# Shaping a nanobody against a Reelin domain-containing protein

The site on this Reelin domain-containing protein from Otophysi poses a mixed chemical problem. Its strands set hydrophobic side chains beside both acidic and basic ones, and the surrounding loops are largely polar. A nanobody (VHH) has to cover the greasy parts without leaving polar groups stranded.

Target sequence: MMPRHGGTEPQPNPAPYTIHPSSTTFQTGNPITVVIKGPDYRGVLLEARSGSDSKAIGTWQTPPSDTKFLACSGNQQGAITHANTNIKNNSTIYTWIPPATAKNVVFMATVAQQRTVFWVHVKSSTLTSGE

Starting nanobody: QVQLVESGGGLVQSGDSLRLSCTASGRDDFIYFNGWYRQAPGKRRELVADIDLAGSIEYADSVKGRFTISRDNTKDTVYLQMNSLKPEDTAVYYCNAIDFRTGVDYWGKGTQVTVSS

The predicted pose of the binder on its target:
């Protein structure tokens, strides 16, 4: 028997979370605020991606309480993750700075209600450059 | 690609101590150590101890007070200190991690711990 049945797996049902950016358009260097709406959550990994690219883009500003930066592909401010298991919620606000080179951006998150109850690939709508 | 390598297992007597280690290699991404599991012959794999990215720790009731999990992030290594070993602790011990970005689990090959009375 392969031991995978004893590990952790993401939830197969649709996530009860949605990602709400402050705008559907962005300008280079102008902050976008992001809220993850849904039930209270304890774990998070949040990044922005360009199109189907697997590489995180842009930079996050000072993480809200109970979160921290996570380095991604040499970018020390490339993602935000939880710093502890304290509750985050609809009032937790993340701030992202668009890079000069992106045209289309999707925010993507993994969100955990608790250690074994989590959803991957939670996505925002696509944001477009207003340039 | 992620590889997990356990070490530190062996044959010991009841009351002895062992320290297991698990090292991750081949990564620069979102690997989150879940902790240690064990599987005795004919039994289901069970959680022994876990530690999340934020340092929160849980232990199985059968090992509380005897086992201690710890993490050295500078070495991409998680440890399991096992004191006061009992024959019931005999099992293959596995370390487990998850890519938190994708939800894909990684398992080591396991290290055998055998405790004789």
């Amino acid at each position: 028997m392969m031991p995978r049945h004893g590990g952790t797996e993401p939830q197969p049902n649709p996530a009860p979370y949605t990602i709400h950016p402050s705008s559907t358009t962005f300008q280079t260097g102008n902050p976008i605020t992001v809220v993850i709406k849904g039930p209270d959550y304890r774990g998070v990994l949040l990044e922005a991606r360009s199109g189907s690219d697997s590489k995180a883009i842009g930079t996050w500003q000072t993480p809200p309480s109970d979160t921290k930066f996570l380095a991604c592909s040499g970018n020390q401010q490339g993602a935000i993750t939880h710093a502890n298991t304290n509750i985050k919620n609809n009032s937790t606000i993340y701030t992202w700075i668009p890079p000069a080179t992106a045209k289309n951006v999707v925010f993507m998150a993994t969100v955990a209600q608790q250690r074994t109850v989590f959803w991957v690939h939670v996505k925002s709508s696509t944001l477009t450059s207003g340039e | 690609q992620v590889q997990l390598v356990e070490s530190g297992g062996g044959l010991v007597q009841s009351g002895d101590s062992l320290r297991l280690s698990c090292t991750a290699s081949g990564r620069d991404d979102f690997i989150y150590f879940n902790g240690w599991y064990r599987q005795a012959p004919g039994k289901r794999r069970e959680l022994v101890a876990d530690i999340d990215l934020a340092g929160s720790i849980e232990y199985a009731d059968s090992v509380k007070g005897r086992f201690t999990i710890s993490r050295d992030n500078t070495k991409d290594t998680v440890y399991l200190q096992m004191n006061s070993l009992k024959p019931e602790d005999t099992a293959v011990y596995y370390c487990n991690a998850i890519d938190f970005r994708t939800g894909v689990d990684y398992w080591g090959k396991g290290t055998q711990v055998t405790v004789s009375s």

Residues are numbered sequentially along each chain, without an antibody numbering scheme. All structures and outcomes here come from computation, not experiment.

## Round 1: A54V, F100M, R101E

Binder A54 grazes target H82, N84 and T85. In CDR3, F100 packs against target V44, L45, H82 and T110, with a backbone hydrogen bond to T110. R101 forms a salt bridge with target E47 and hydrogen-bonds to the target's S54 backbone, but lies near its like-charged R49.

This variant is predicted to lose affinity and is dropped. It has no reliable pose to inspect. Losing the ring at 100 is a plausible cause, though it is not tested alone.

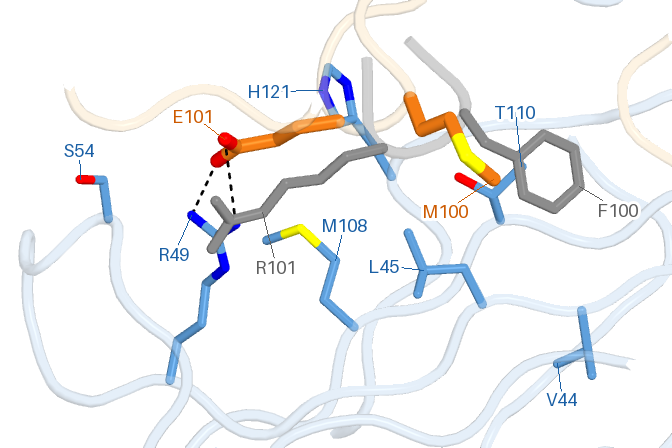
R101E and F100M near target V44, L45, R49 and T110, with old side chains in gray, new ones in orange and target residues in blue. In every panel, a dashed line is a polar contact in that particular model; the text follows the consensus of the predictions, so the two can differ.

## Round 2: F30L, A54Y

In CDR1, F30 rests on target L45, L70 and C72, while A54 in CDR2 makes only glancing contact.

The short version: likely no change in binding, so the starting design stays. L30 loses target C72. Y54 packs against target R42, T85, A112, Q114 and R115 and hydrogen-bonds to the backbone of A112 through Q114, while binder R101 loses its bond to target S54. Gains and losses may cancel.

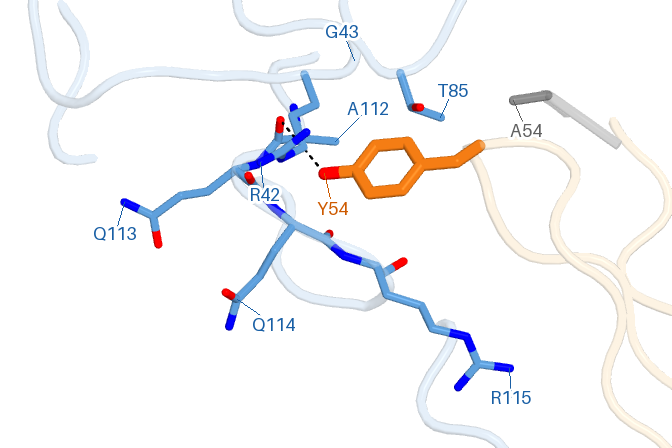
A54Y among target R42, T85, A112, Q114 and R115, with the old binder laid onto the new pose.

## Round 3: I98Y, R101K

Binder I98 packs against target F118, and R101 pairs with target E47.

The pair leaves the nanobody a weaker predicted binder and is discarded. No dependable pose emerges. Tyrosine may bring a hydroxyl into a nonpolar spot, or lysine may fail to reproduce arginine's hydrogen bonds.

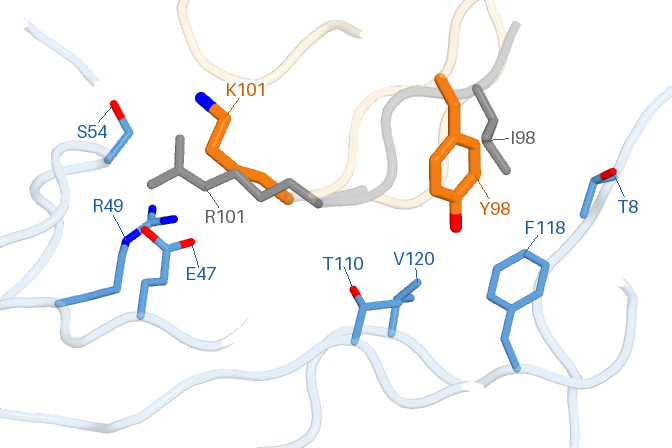
R101K and I98Y with target E47, R49, S54 and F118.

## Round 4: F30Y, L53F, F100Y, R101G

Binder F30 and F100 both touch target L45, L53 rests on target H82, and R101 bridges to target E47.

As for these substitutions, the binder is expected to end up binding worse, and none is kept. Without a trustworthy pose the cause stays open, but the set adds two hydroxyls at hydrophobic contacts and removes a salt bridge.

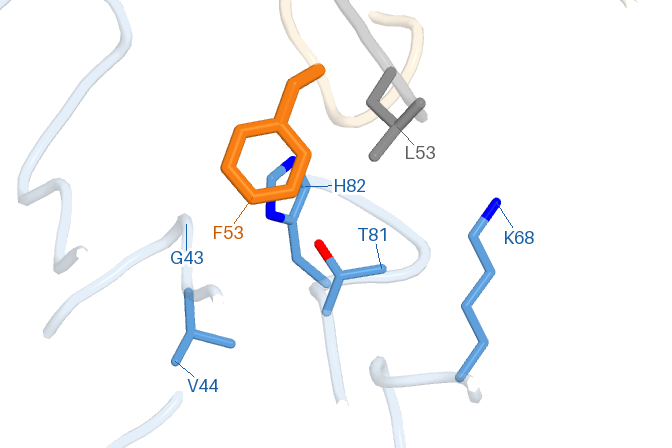
L53F near target K68, T81 and H82, with the variant laid onto the earlier design's pose.

## Round 5: Y32E, S56L

Binder Y32 has no persistent target contact, and S56 only brushes target T85.

The pair leaves predicted binding essentially unchanged and is not adopted. E32 also lacks a steady partner and L56 still just brushes T85, so both probably contribute little in this pose.

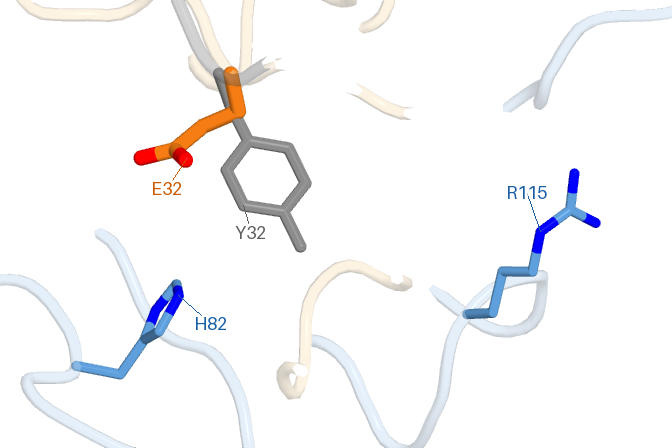
Y32E with target H82 and R115.

## Round 6: L53D, D105S

Binder L53 lies against target H82, and D105 in CDR3 skims target R4 and T8.

This variant is predicted to gain affinity and becomes the best design so far. D53 keeps the packing on H82 and adds a hydrogen bond to it, while S105 hydrogen-bonds to the T8 backbone. Short polar side chains seem to suit these polar partners, though either substitution could account for the gain.

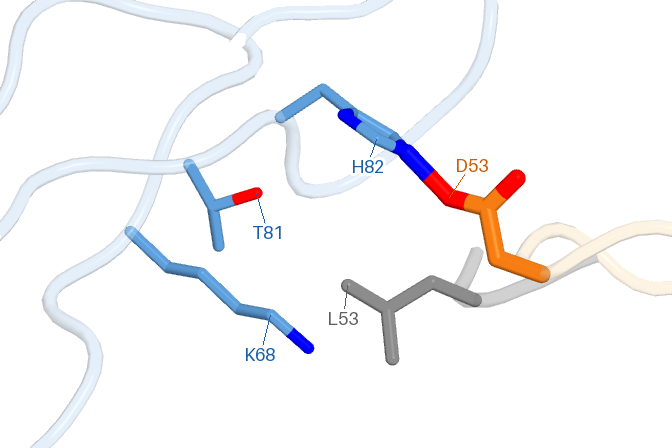
L53D beside target K68, T81 and H82.

## Round 7: D52R, I57W, E58Y, R101K

Binder D52 packs against target R115 and forms a salt bridge with it, while I57 and E58 graze the same arginine. R101 touches target L45 and pairs with E47.

The short version: likely much worse binding, and the round 6 design stays. No reliable pose is found. Removing two acids and adding a positive charge beside R115 probably creates repulsion, although the tryptophan and lysine may also contribute.

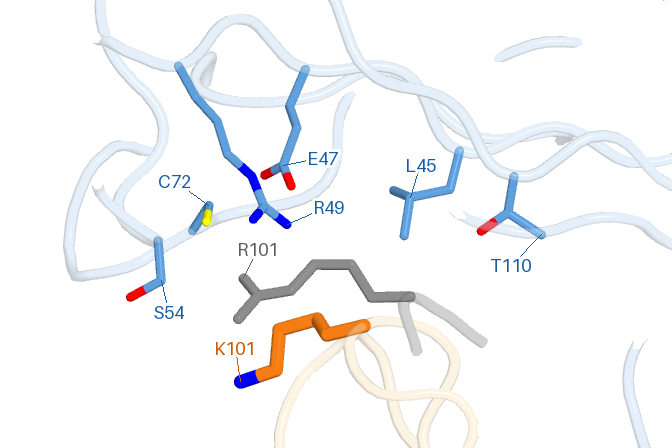
R101K near target L45, E47 and R49, with the variant laid onto the earlier design's pose.

## Round 8: D52Q, N96T

Binder D52 holds its salt bridge to target R115, and N96 lightly touches target T8.

These substitutions leave the nanobody a weaker predicted binder and are dropped. Q52 still packs on R115 but cannot pair charges with it, and T96 has no steady contact. Binder Y37 gains a hydrogen bond to the target's G6 backbone, but D53 loses target H82 and S56 loses its bond to R115. The acid at 52 may help hold all of CDR2 in place.

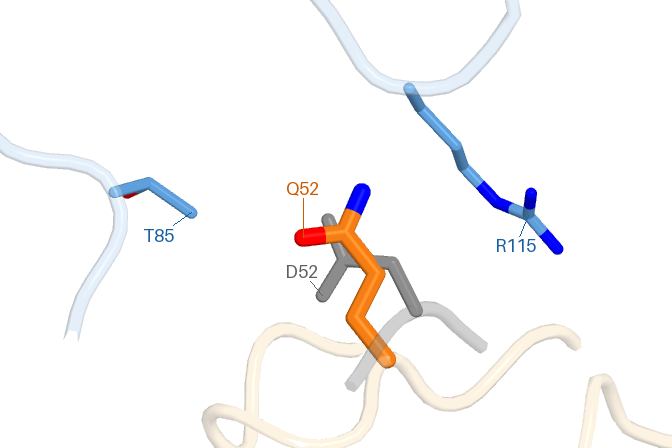
D52Q with target T85 and R115.

## Round 9: D53T, R101N

Binder D53 hydrogen-bonds to target H82, and R101 contacts target L45 and E47.

As for this pair, the binder is predicted to end up binding far worse, so neither is kept. There is no credible pose. Both replacements are short and neutral, and may be unable to sustain the polar contacts of the charged originals.

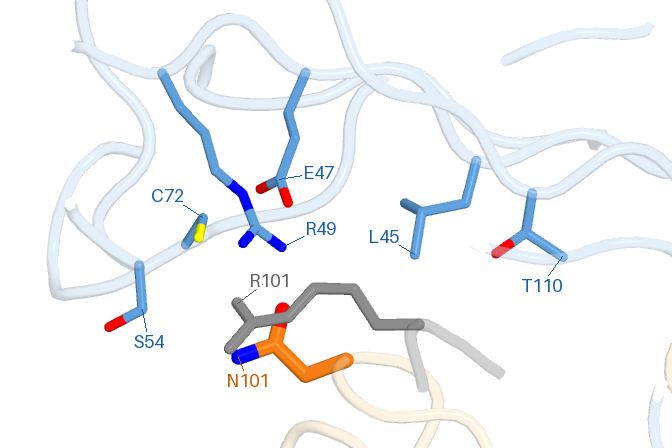
R101N near target L45, E47 and R49, with the variant laid onto the earlier design's pose.

## Round 10: N34V, A54V, R101E, T102S

Three of these binder residues make only light contact: N34 with target G7 and T8, A54 with T85, and T102 with V120 and H121. R101 sits by target E47 and R49, bridging to the acid.

The set strengthens predicted binding and is carried forward. E101 switches its salt bridge to R49, now has E47 as a like-charged neighbor, and makes a backbone hydrogen bond to target T110. V34, V54 and S102 touch little or nothing. Elsewhere, binder F33, Y37 and F100 gain packing while D29 and D52 lose some, so the benefit may be indirect.

A54V and R101E were also in round 1, which adds suspicion to F100M, although the backgrounds differ.

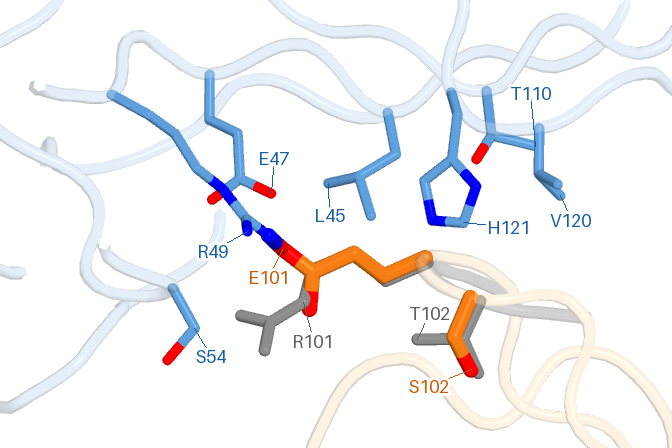
R101E and T102S with target E47, R49, V120 and H121.

## Round 11: D53E, S102R

Binder D53 packs on and hydrogen-bonds to target H82, while S102 grazes target V120 and H121.

This variant is predicted to lose much of its affinity, and the round 10 design stays. No pose is dependable. Glutamate may be too long for the H82 bond, or arginine too bulky at 102.

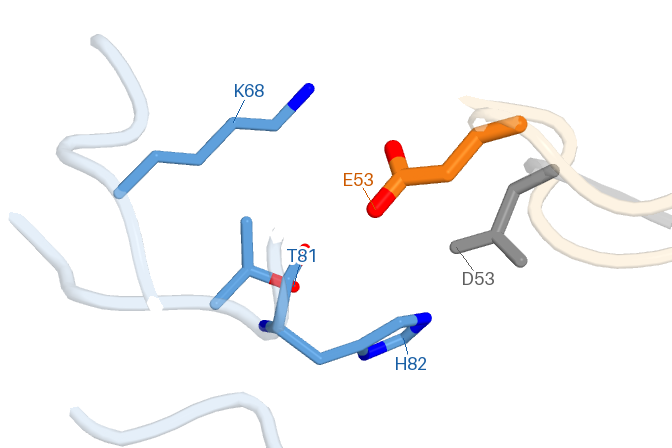
D53E beside target K68, T81 and H82.

## Round 12: F33E, F100S

Binder F33 packs against target T8, R115 and T116. F100 now covers target V44, L45, H82, T110, A112 and F118.

The short version: likely much worse binding, and both are discarded. The pose is uncertain, but swapping two rings for polar groups probably sacrifices buried surface, especially on the hydrophobic patch under F100.

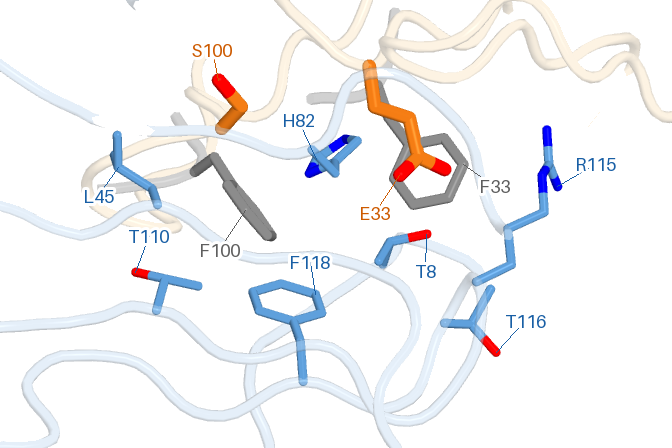
F100S and F33E near target T8, L45, R115 and F118, with the variant laid onto the earlier design's pose.

## Round 13: F30L, Y32D, F33K, S105R

Binder F30 rests on target L45, L70 and C72, and F33 on T8, R115 and T116. Y32 now packs on target F118 and hydrogen-bonds to the R115 backbone. S105 has no steady contact in this design.

The set leaves the nanobody a far weaker predicted binder and is dropped. No convincing pose remains. CDR1 loses three aromatic rings, and K33 could be repelled by target R115, but the effects cannot be separated.

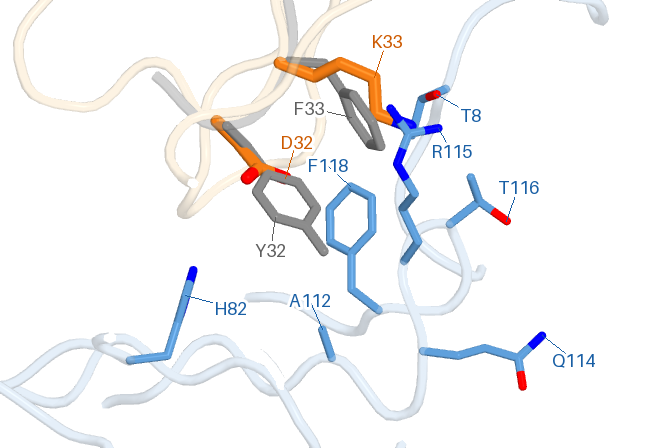
Y32D and F33K near target T8, R115 and F118, with the variant laid onto the earlier design's pose.

## Round 14: F33L, E101R

Binder F33 touches target T8, R115 and T116, while E101 bridges to target R49, close to E47.

As for this pair, the binder is expected to end up binding better, and it becomes the best design so far. L33 touches only T8. R101 restores the E47 salt bridge, packs on L45 and E47, and keeps the backbone bond to T110. Binder Y32 and D50 gain contacts with target R115, and F30 with target T81.

The smaller leucine may let its neighbors settle closer. Both charges at 101 have appeared in improved designs, probably because the target offers a partner for each.

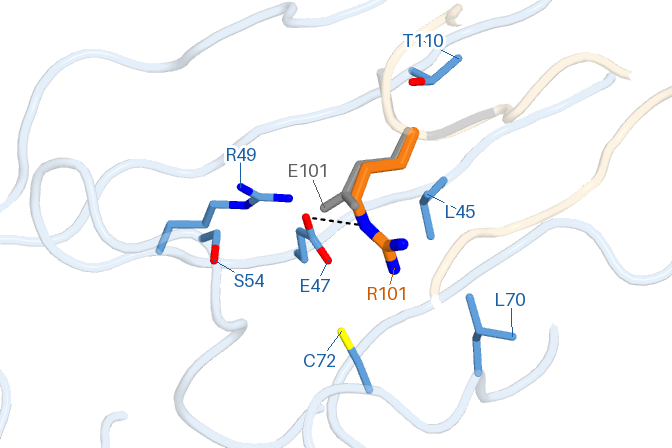
E101R with target L45, E47, R49 and T110.

## Round 15: S56E, I98F, G103T

Binder S56 makes a backbone hydrogen bond to target R115, I98 now packs on target T8, and G103 skims target P10 and V120.

These substitutions strengthen predicted binding and are kept. E56 retains the R115 bond and adds one to target T85. F98 spreads over target T8, P10, F118 and V120, while T103 packs on V120 and H121 and hydrogen-bonds to H121. Binder N96 and R101 gain hydrogen bonds, while Y37 and F100 lose some contact. The larger side chains probably fill unused space, though none can be credited alone.

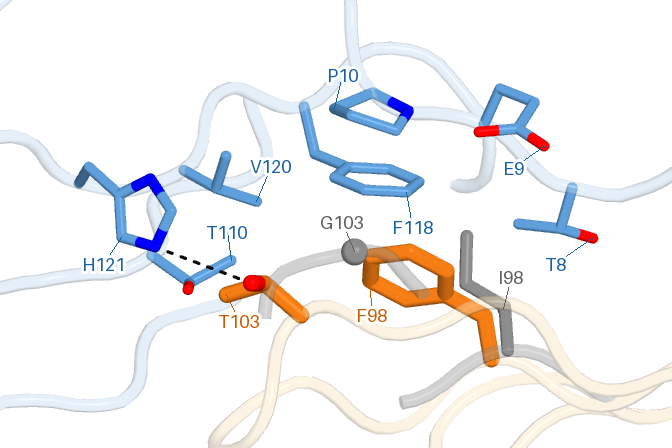
I98F and G103T with target T8, P10, F118, V120 and H121.

## What the target wants from a binder

The round 15 design is the best overall, with a confidently modelled interface and far better predicted binding than the start.

Final nanobody: QVQLVESGGGLVQSGDSLRLSCTASGRDDFIYLVGWYRQAPGKRRELVADIDDVGEIEYADSVKGRFTISRDNTKDTVYLQMNSLKPEDTAVYYCNAFDFRSTVSYWGKGTQVTVSS

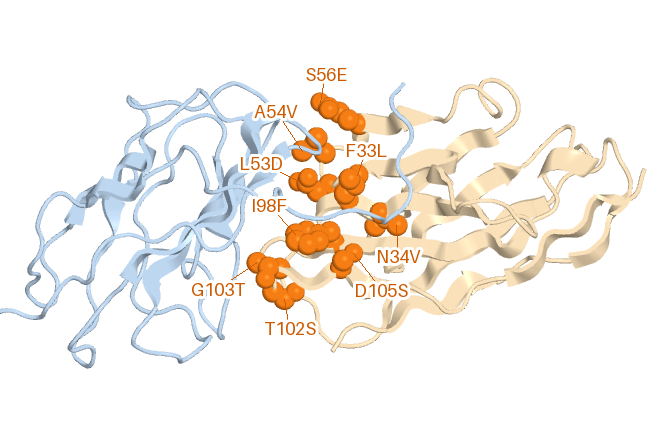
The final complex, with the target in pale blue, the binder in pale orange and side chains that differ from the start as orange spheres.

The predictions favor a hydrophobic core: binder F100 on target V44, L45 and F118, flanked by F30 on target L45 and L70, Y32 on F118, and F98 toward P10 and V120. Leucine serves at binder position 33.

Around this core they favor matched polar groups. Binder D50, D52 and E58 form salt bridges with target R115, while D53, E56 and T103 hydrogen-bond to target H82, T85 and H121. Binder N96 and S105 bond to the target's T8 backbone, and framework residues, including Y37 and W107, hold the target's N-terminal loop. Binder position 101 suits arginine paired with target E47, or glutamate paired with R49.

The predictions argue against replacing binder F100, D52 or D53, placing positive charge near target R115, or putting lysine, glycine or asparagine at 101. Each was tried only alongside other substitutions, so these cautions remain inferences.